# Side-chain changes in a helical minibinder against an antibiotic biosynthesis monooxygenase

The target is an antibiotic biosynthesis monooxygenase from an unclassified Limnohabitans: MTQQAHLRPAIPVFVVLAEFVVKEGMLEVFLAHAFDDAQSSLAKEPGCLQFDVLRSSDHPNGVLFYEVYQSRQAFEEHLKTPHVDKFRAILSEHVQVERPVRTLQRLSPVPT

The starting design is a minibinder of 71 residues: SLEAQYEAMREVLQSLFRRLFELLRRKQAAEARGASDEEREEIESQIEQVMSAIQNMMYLMRQVKRRMLAQ

In silico complex, binder last:
């Protein structure tokens, strides 16, 4: 243990990228559902640390979720929640393409 | 407390989402009945304002949650 500063081991965080191409004319409603899912995850899941909804600058109907969890298990628990079930229920009506989810390990430290 | 602050912000956010989905229903209804461009633009402006408020609140709540987790 160091002196006055409390050294902490790097907390491994589990990053998820979910990418969608939204159907023409459906972006506004899709984003409303996406924000609702993001807020529910942040509020109801202790293991959800961050959930950003991003629009692609290259593809007008491209949307990316940047999600951060404490662990893979926390992400697996996220997938079983009622709010994720609710979000998945709207995908066929609003989404043209859903890309396979990408999972990543964050190597850069989280800013304080 | 930070927990009390976070829960109060969550209640506000829930109200914003309720308003957002109501506005989306009003937009759909206005389109179905052939409402004027002016009415449609006003509904769209309100949707944009509520979405911006949601995004700002979610940002602030993330800062509070980070402080809660650092305790």
């Amino acid at each position: 243990m160091t002196q006055q500063a409390h050294l902490r081991p790097a907390i491994p965080v589990f990053v998820v990228l979910a990418e969608f191409v939204v159907k023409e004319g459906m972006l506004e409603v899709f984003l409303a559902h996406a924000f609702d899912d993001a807020q529910s995850s942040l509020a109801k899941e202790p293991g959800c640390l961050q959930f950003d909804v991003l629009r692609s600058s290259d593809h007008p109907n491209g949307v990316l979720f940047y999600e951060v969890y404490q662990s893979r298990q926390a992400f697996e628990e996220h997938l079983k929640t009622p709010h994720v079930d609710k979000f998945r229920a709207i995908l066929s009506e609003h989404v043209q393409v859903e890309r396979p989810v990408r999972t990543l390990q964050r190597l850069s430290p989280v800013p304080t | 407390s930070l927990e009390a602050q976070y829960e109060a912000m969550r209640e506000v956010l829930q109200s914003l989402f309720r308003r957002l989905f109501e506005l989306l229903r009003r937009k759909q209804a206005a389109e179905a009945r052939g409402a004027s461009d002016e009415e449609r633009e006003e509904i769209e402006s309100q949707i944009e304002q509520v979405m911006s408020a949601i995004q700002n609140m979610m940002y602030l709540m993330r800062q509070v949650k980070r402080r809660m987790l650092a305790q």

The site follows a helical stretch of the target from Glu28 to Lys44 and extends to Cys48, in a loop, and the strand residues Leu49, Gln50 and Asp52. Nonpolar Leu31, Ala32 and Phe35 lie among polar neighbours such as His33, Asp36 and Gln39. The binder meets this surface with two helices, forming salt bridges from its Lys27 to target Glu28 and from its Arg62 to target Asp52.

All structures and binding outcomes here are computed predictions, with no assay behind them. Each design is made from the running best and compared with it, and its changes carry forward only if it takes that place.

## The second helix and its neighbours

The first design changes binder lysine 65 to valine and alanine 70 to glutamine, which is predicted to impair binding severely. Neither original residue, late in the second helix, holds a steady target contact, yet the variant cannot be placed reliably. The contacts do not explain this.

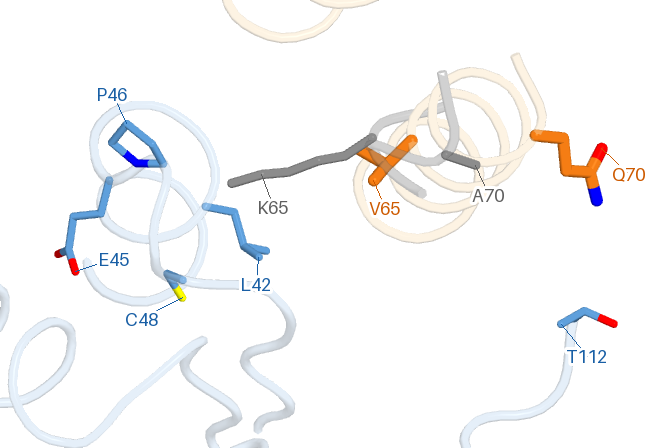
Lysine 65 to valine and alanine 70 to glutamine, laid onto the earlier pose, with old side chains gray, new ones orange, and target residues including Leu42, Glu45 and Pro46 blue. In every panel, a dashed line is a polar contact in that particular model; the text counts only contacts that most of the models share.

Changing leucine 24 to isoleucine and methionine 58 to valine is expected to hurt greatly. Binder Leu24, on the first helix, rests against target Glu28, while Met58, on the second, covers target Phe35 and Gln39. Both replacements branch near the backbone and may fit less well, but no dependable pose emerges to show this.

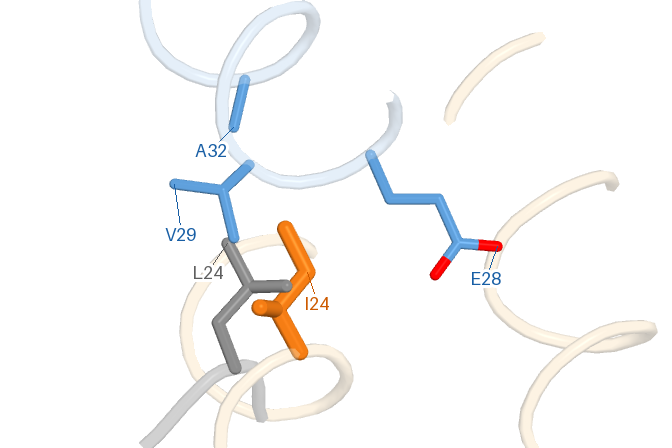
Leucine 24 to isoleucine, beside target Glu28, Val29 and Ala32.

Alanine 29 to glutamate with methionine 51 to phenylalanine is predicted to improve binding. Binder position 29 has no lasting contact before or after. At 51, phenylalanine keeps methionine's packing against target Leu31 and Phe35 and adds Ala32. The ring plausibly covers this nonpolar patch more fully, although neither change is tested alone. Both enter the running best.

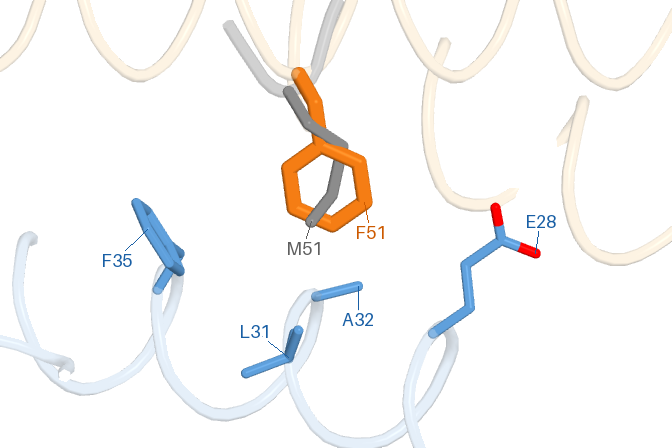
Methionine 51 to phenylalanine, with target Glu28, Leu31, Ala32 and Phe35.

## The face over target Ala32 and Phe35

Together, phenylalanine 17 to glutamate, phenylalanine 21 to histidine and isoleucine 47 to glutamate are predicted to diminish binding sharply. Binder Phe17 lies on target Phe35, Asp36 and Gln39, Phe21 on Ala32 and His33, and Ile47 on Glu28. The variant's placement is uncertain, but its new carboxylates could be repelled by target Asp36 and Glu28.

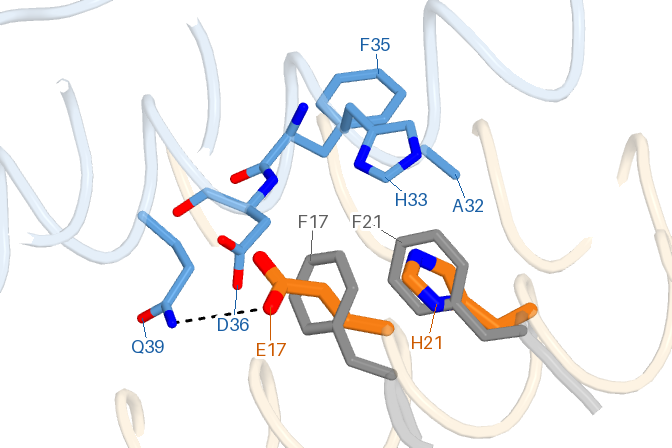
Phenylalanine 17 to glutamate and phenylalanine 21 to histidine, with target Ala32, His33, Phe35, Asp36 and Gln39.

The next design combines isoleucine 47 to tryptophan, glutamine 55 to serine and lysine 65 to tryptophan, and is expected to hurt badly. In the running best, Ile47 meets target Glu28, Gln55 meets target Phe35, and Lys65 grazes target Leu42 and Ala43. Bulky indoles might crowd the interface and serine might fall short, though there is no reliable complex to inspect.

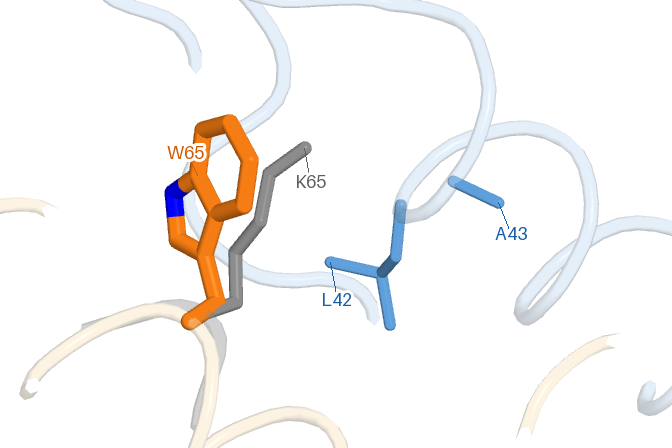
Lysine 65 to tryptophan, laid onto the earlier pose near target Leu42 and Ala43.

Changing phenylalanine 21 to methionine and lysine 65 to leucine is predicted to impair binding greatly, and leaves the pose unresolved. A flexible chain may substitute poorly for the flat ring against target Ala32 and His33, but removing the binder's charge at 65 could also contribute.

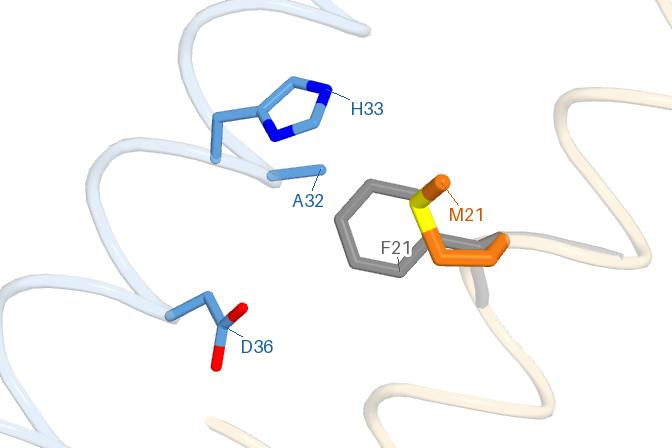
Phenylalanine 21 to methionine, laid onto the earlier pose by target Ala32, His33 and Asp36.

Tyrosine 6 to aspartate with leucine 20 to lysine is predicted to diminish binding steeply. These first-helix residues originally touch target Ala43 and Ala32, respectively. The binder now adopts a different pose, in which Asp6 has no steady partner and Lys20 forms a salt bridge with target Asp36 and a hydrogen bond to Gln39. The new polar contacts apparently fail to repay the lost packing.

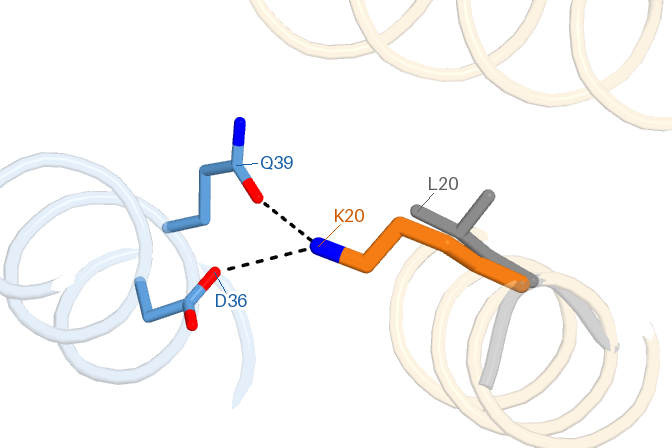
Leucine 20 to lysine, with target Asp36 and Gln39 and the old binder laid onto the new pose.

Pairing phenylalanine 21 to tyrosine with glutamine 55 to glutamate is expected to hurt severely. The first adds a hydroxyl to the ring beside target Ala32 and His33, and the second puts a charge where the binder meets target Phe35. Either group could be costly to bury, and no trustworthy pose distinguishes them.

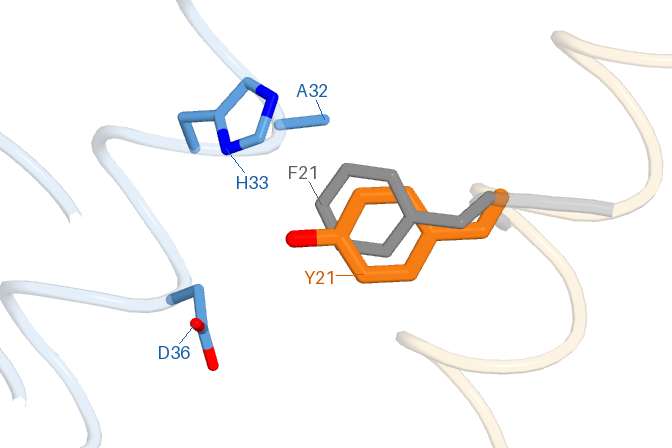
Phenylalanine 21 to tyrosine, near target Ala32, His33 and Asp36.

A design with valine 12 to threonine, glutamate 29 to aspartate and glutamine 55 to glutamate is predicted to impair binding heavily, with no clear placement. Of these binder positions, only 55 steadily contacts the target beforehand. Glutamate there has now appeared in two large setbacks, suggesting, without proving, that negative charge is unwelcome beside target Phe35.

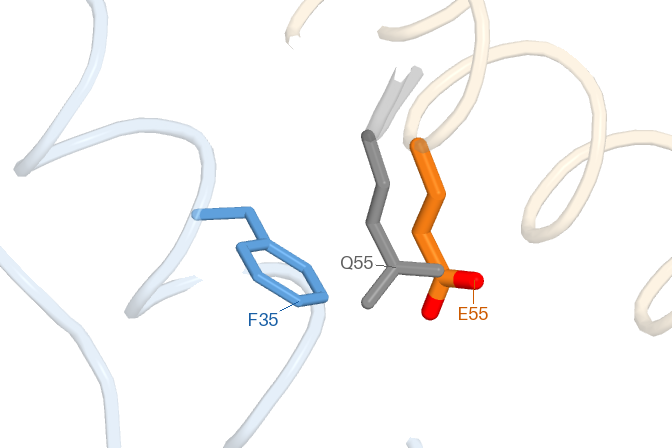
Glutamine 55 to glutamate, beside target Phe35.

Phenylalanine 21 to serine together with lysine 27 to arginine is predicted to diminish binding greatly. Serine offers little surface to target Ala32 and His33, while arginine keeps the charge that pairs with target Glu28 but alters its geometry. Lost packing seems the likelier cause, though the complex cannot be modelled with confidence.

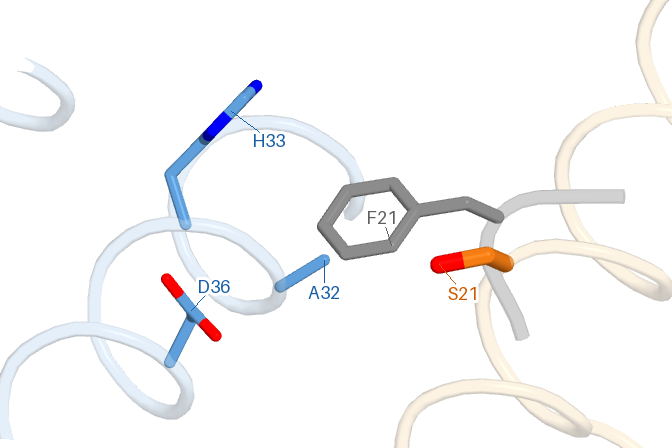
Phenylalanine 21 to serine, with target Ala32, His33 and Asp36.

On its own, phenylalanine 17 to tyrosine is expected to hurt a great deal. Adding just a hydroxyl to the ring that lies against target Phe35, Asp36 and Gln39 leaves no credible pose. The space may be too tight for the extra atom, or offer it no suitable partner.

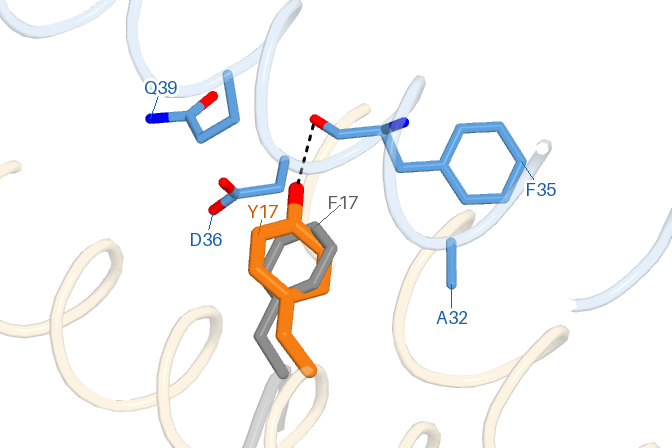
Phenylalanine 17 to tyrosine, among target Ala32, Phe35, Asp36 and Gln39.

The single change of lysine 27 to glutamine is predicted to impair binding sharply. The salt bridge to target Glu28 disappears, and the neutral amide finds no stable contact in its place. This charge pair probably helps to position the first helix.

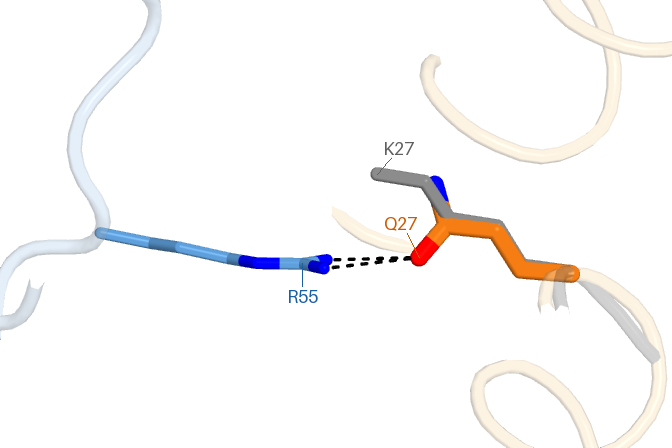
Lysine 27 to glutamine, with target Arg55 and the old binder laid onto the new pose.

Changing phenylalanine 17 to leucine is predicted to boost binding. Leucine retains the contacts with target Phe35, Asp36 and Gln39 while its surroundings adjust. Binder Arg10 gains a hydrogen bond to target Gln39, binder Phe51 trades target Ala32 for Glu28, and binder Ile54 takes over from Gln55 against target Phe35. Binder Met58 loses touch with target Gln39.

Taken with the tyrosine and glutamate designs, this suggests that position 17 suits a compact nonpolar side chain. Leu17 joins the running best.

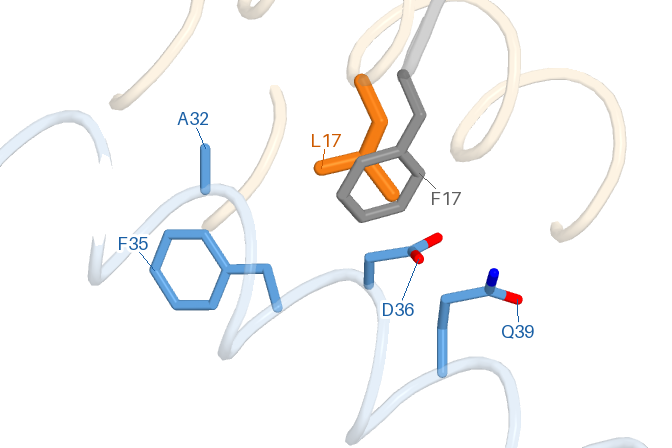
Phenylalanine 17 to leucine, among target Ala32, Phe35, Asp36 and Gln39.

## From the target's strand back to Glu28

Arginine 62 to glutamine with leucine 69 to phenylalanine is predicted to diminish binding. Binder Arg62 lies against target Gln50 and pairs with Asp52. Glutamine keeps the Gln50 contact, reaches target Leu42, and hydrogen-bonds to Asp52 and the backbone of target Phe51. At 69, phenylalanine adds target Ile11 and Gln70 to the existing Leu49 contact.

Elsewhere, binder Tyr6 gains a hydrogen bond to the backbone of target Leu42, and binder Gln55 and Met58 pick up target Phe35 and Ala38, respectively. Binder Arg10 loses its bond to target Gln39 but escapes the like charge of Lys44. The added contacts may not offset the lost salt bridge and hydrogen bond, although the two changes cannot be separated.

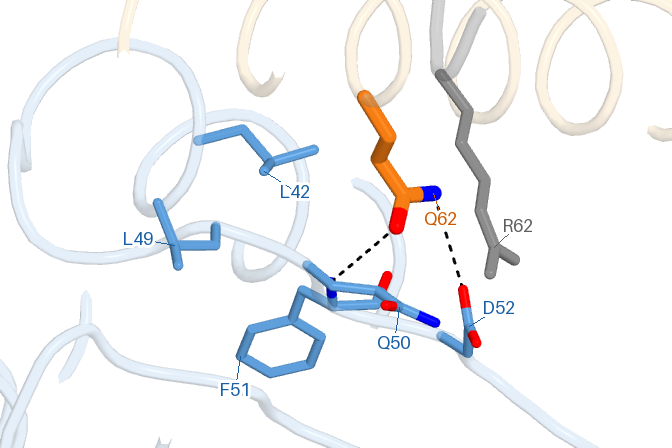
Arginine 62 to glutamine, with target Leu42, Leu49, Gln50, Phe51 and Asp52.

Combining glutamine 14 to histidine, phenylalanine 21 to asparagine and phenylalanine 51 to valine is expected to hurt greatly. Binder Gln14 only brushes target Gln39, whereas the two rings between them cover target Glu28, Leu31, Ala32, His33 and Phe35. Shrinking both probably strips away central packing, and no convincing pose remains.

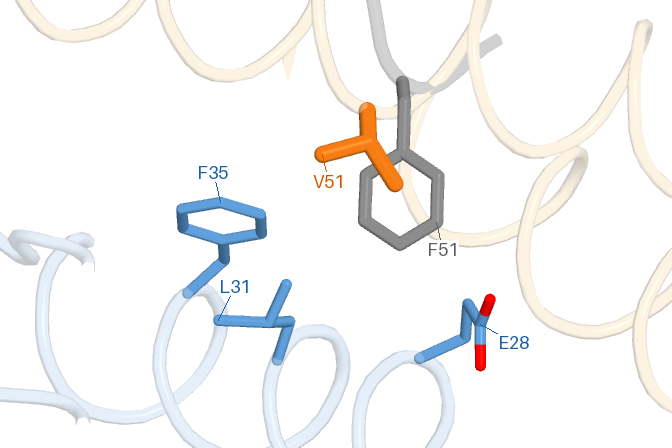
Phenylalanine 51 to valine, with target Glu28, Leu31 and Phe35.

Phenylalanine 21 to tyrosine, now made alone, is predicted to impair binding. The ring still sits on target Ala32 and His33, and it gains hydrogen bonds to His33 and Asp36. Those bonds may not repay the cost of taking water away from the polar groups involved.

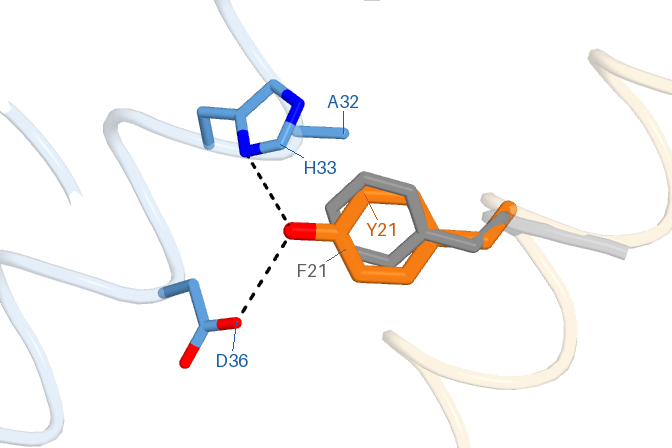
Phenylalanine 21 to tyrosine, beside target Ala32, His33 and Asp36.

Changing glutamate 7 to glutamine, glutamate 11 to serine and glutamate 44 to glutamine is expected to help. Binder positions 7 and 11 make no steady target contact in either form. On the second helix, Glu44 sits near the like charge of target Glu28, whereas Gln44 hydrogen-bonds to it. Replacing repulsion with a bond is a plausible explanation, though the binder's overall loss of negative charge may also matter. All three changes are kept.

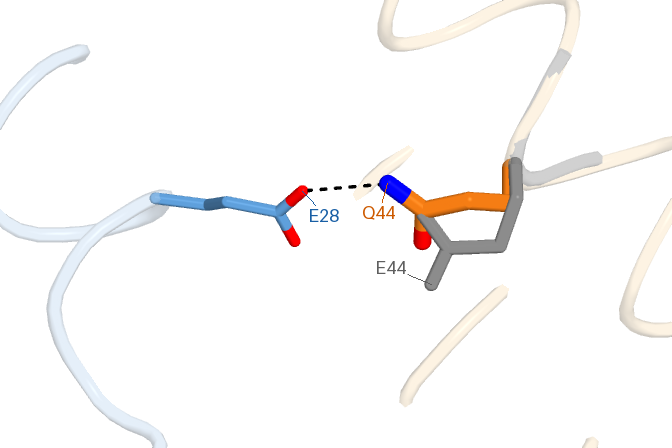
Glutamate 44 to glutamine, beside target Glu28.

## The interface as a whole

This last design is the best overall. It carries Gln7, Ser11, Leu17, Glu29, Gln44 and Phe51, which together are predicted to improve binding greatly over the start.

Its sequence is: SLEAQYQAMRSVLQSLLRRLFELLRRKQEAEARGASDEEREEIQSQIEQVFSAIQNMMYLMRQVKRRMLAQ

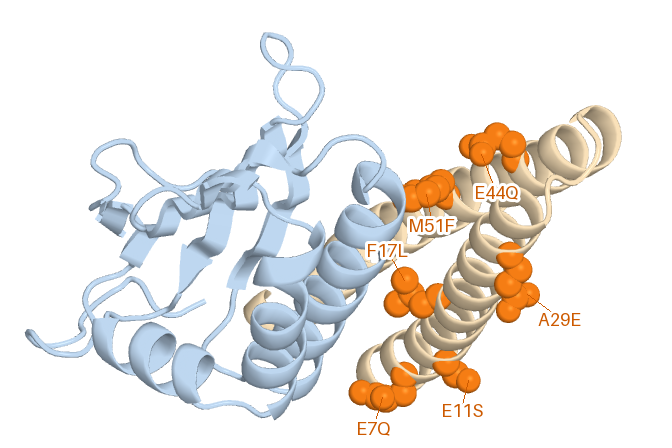
The final complex, with the target pale blue, the binder pale orange, and side chains that differ from the start as orange spheres.

The predictions favor a nonpolar binder face over target Leu31, Ala32 and Phe35. Single changes support leucine at binder position 17 and phenylalanine over tyrosine at 21, while the support for Phe51 comes from combined changes. Binder Leu20, Leu24, Ile54 and Met58 complete this face in the confidently modelled complex.

Around it, the predictions favor partners for the target's acids: a positive Lys27 and, less certainly, a neutral Gln44 for target Glu28, and probably a positive Arg62 for target Asp52. They disfavor a ring hydroxyl at 17 or 21 and loss of the charge at 27. With less certainty, they also argue against small side chains at 21 and 51, charged ones at 17, 20 and 55, and acids near target Glu28. Extra hydrogen bonds do not by themselves improve predicted binding, particularly when they replace nonpolar packing or a salt bridge.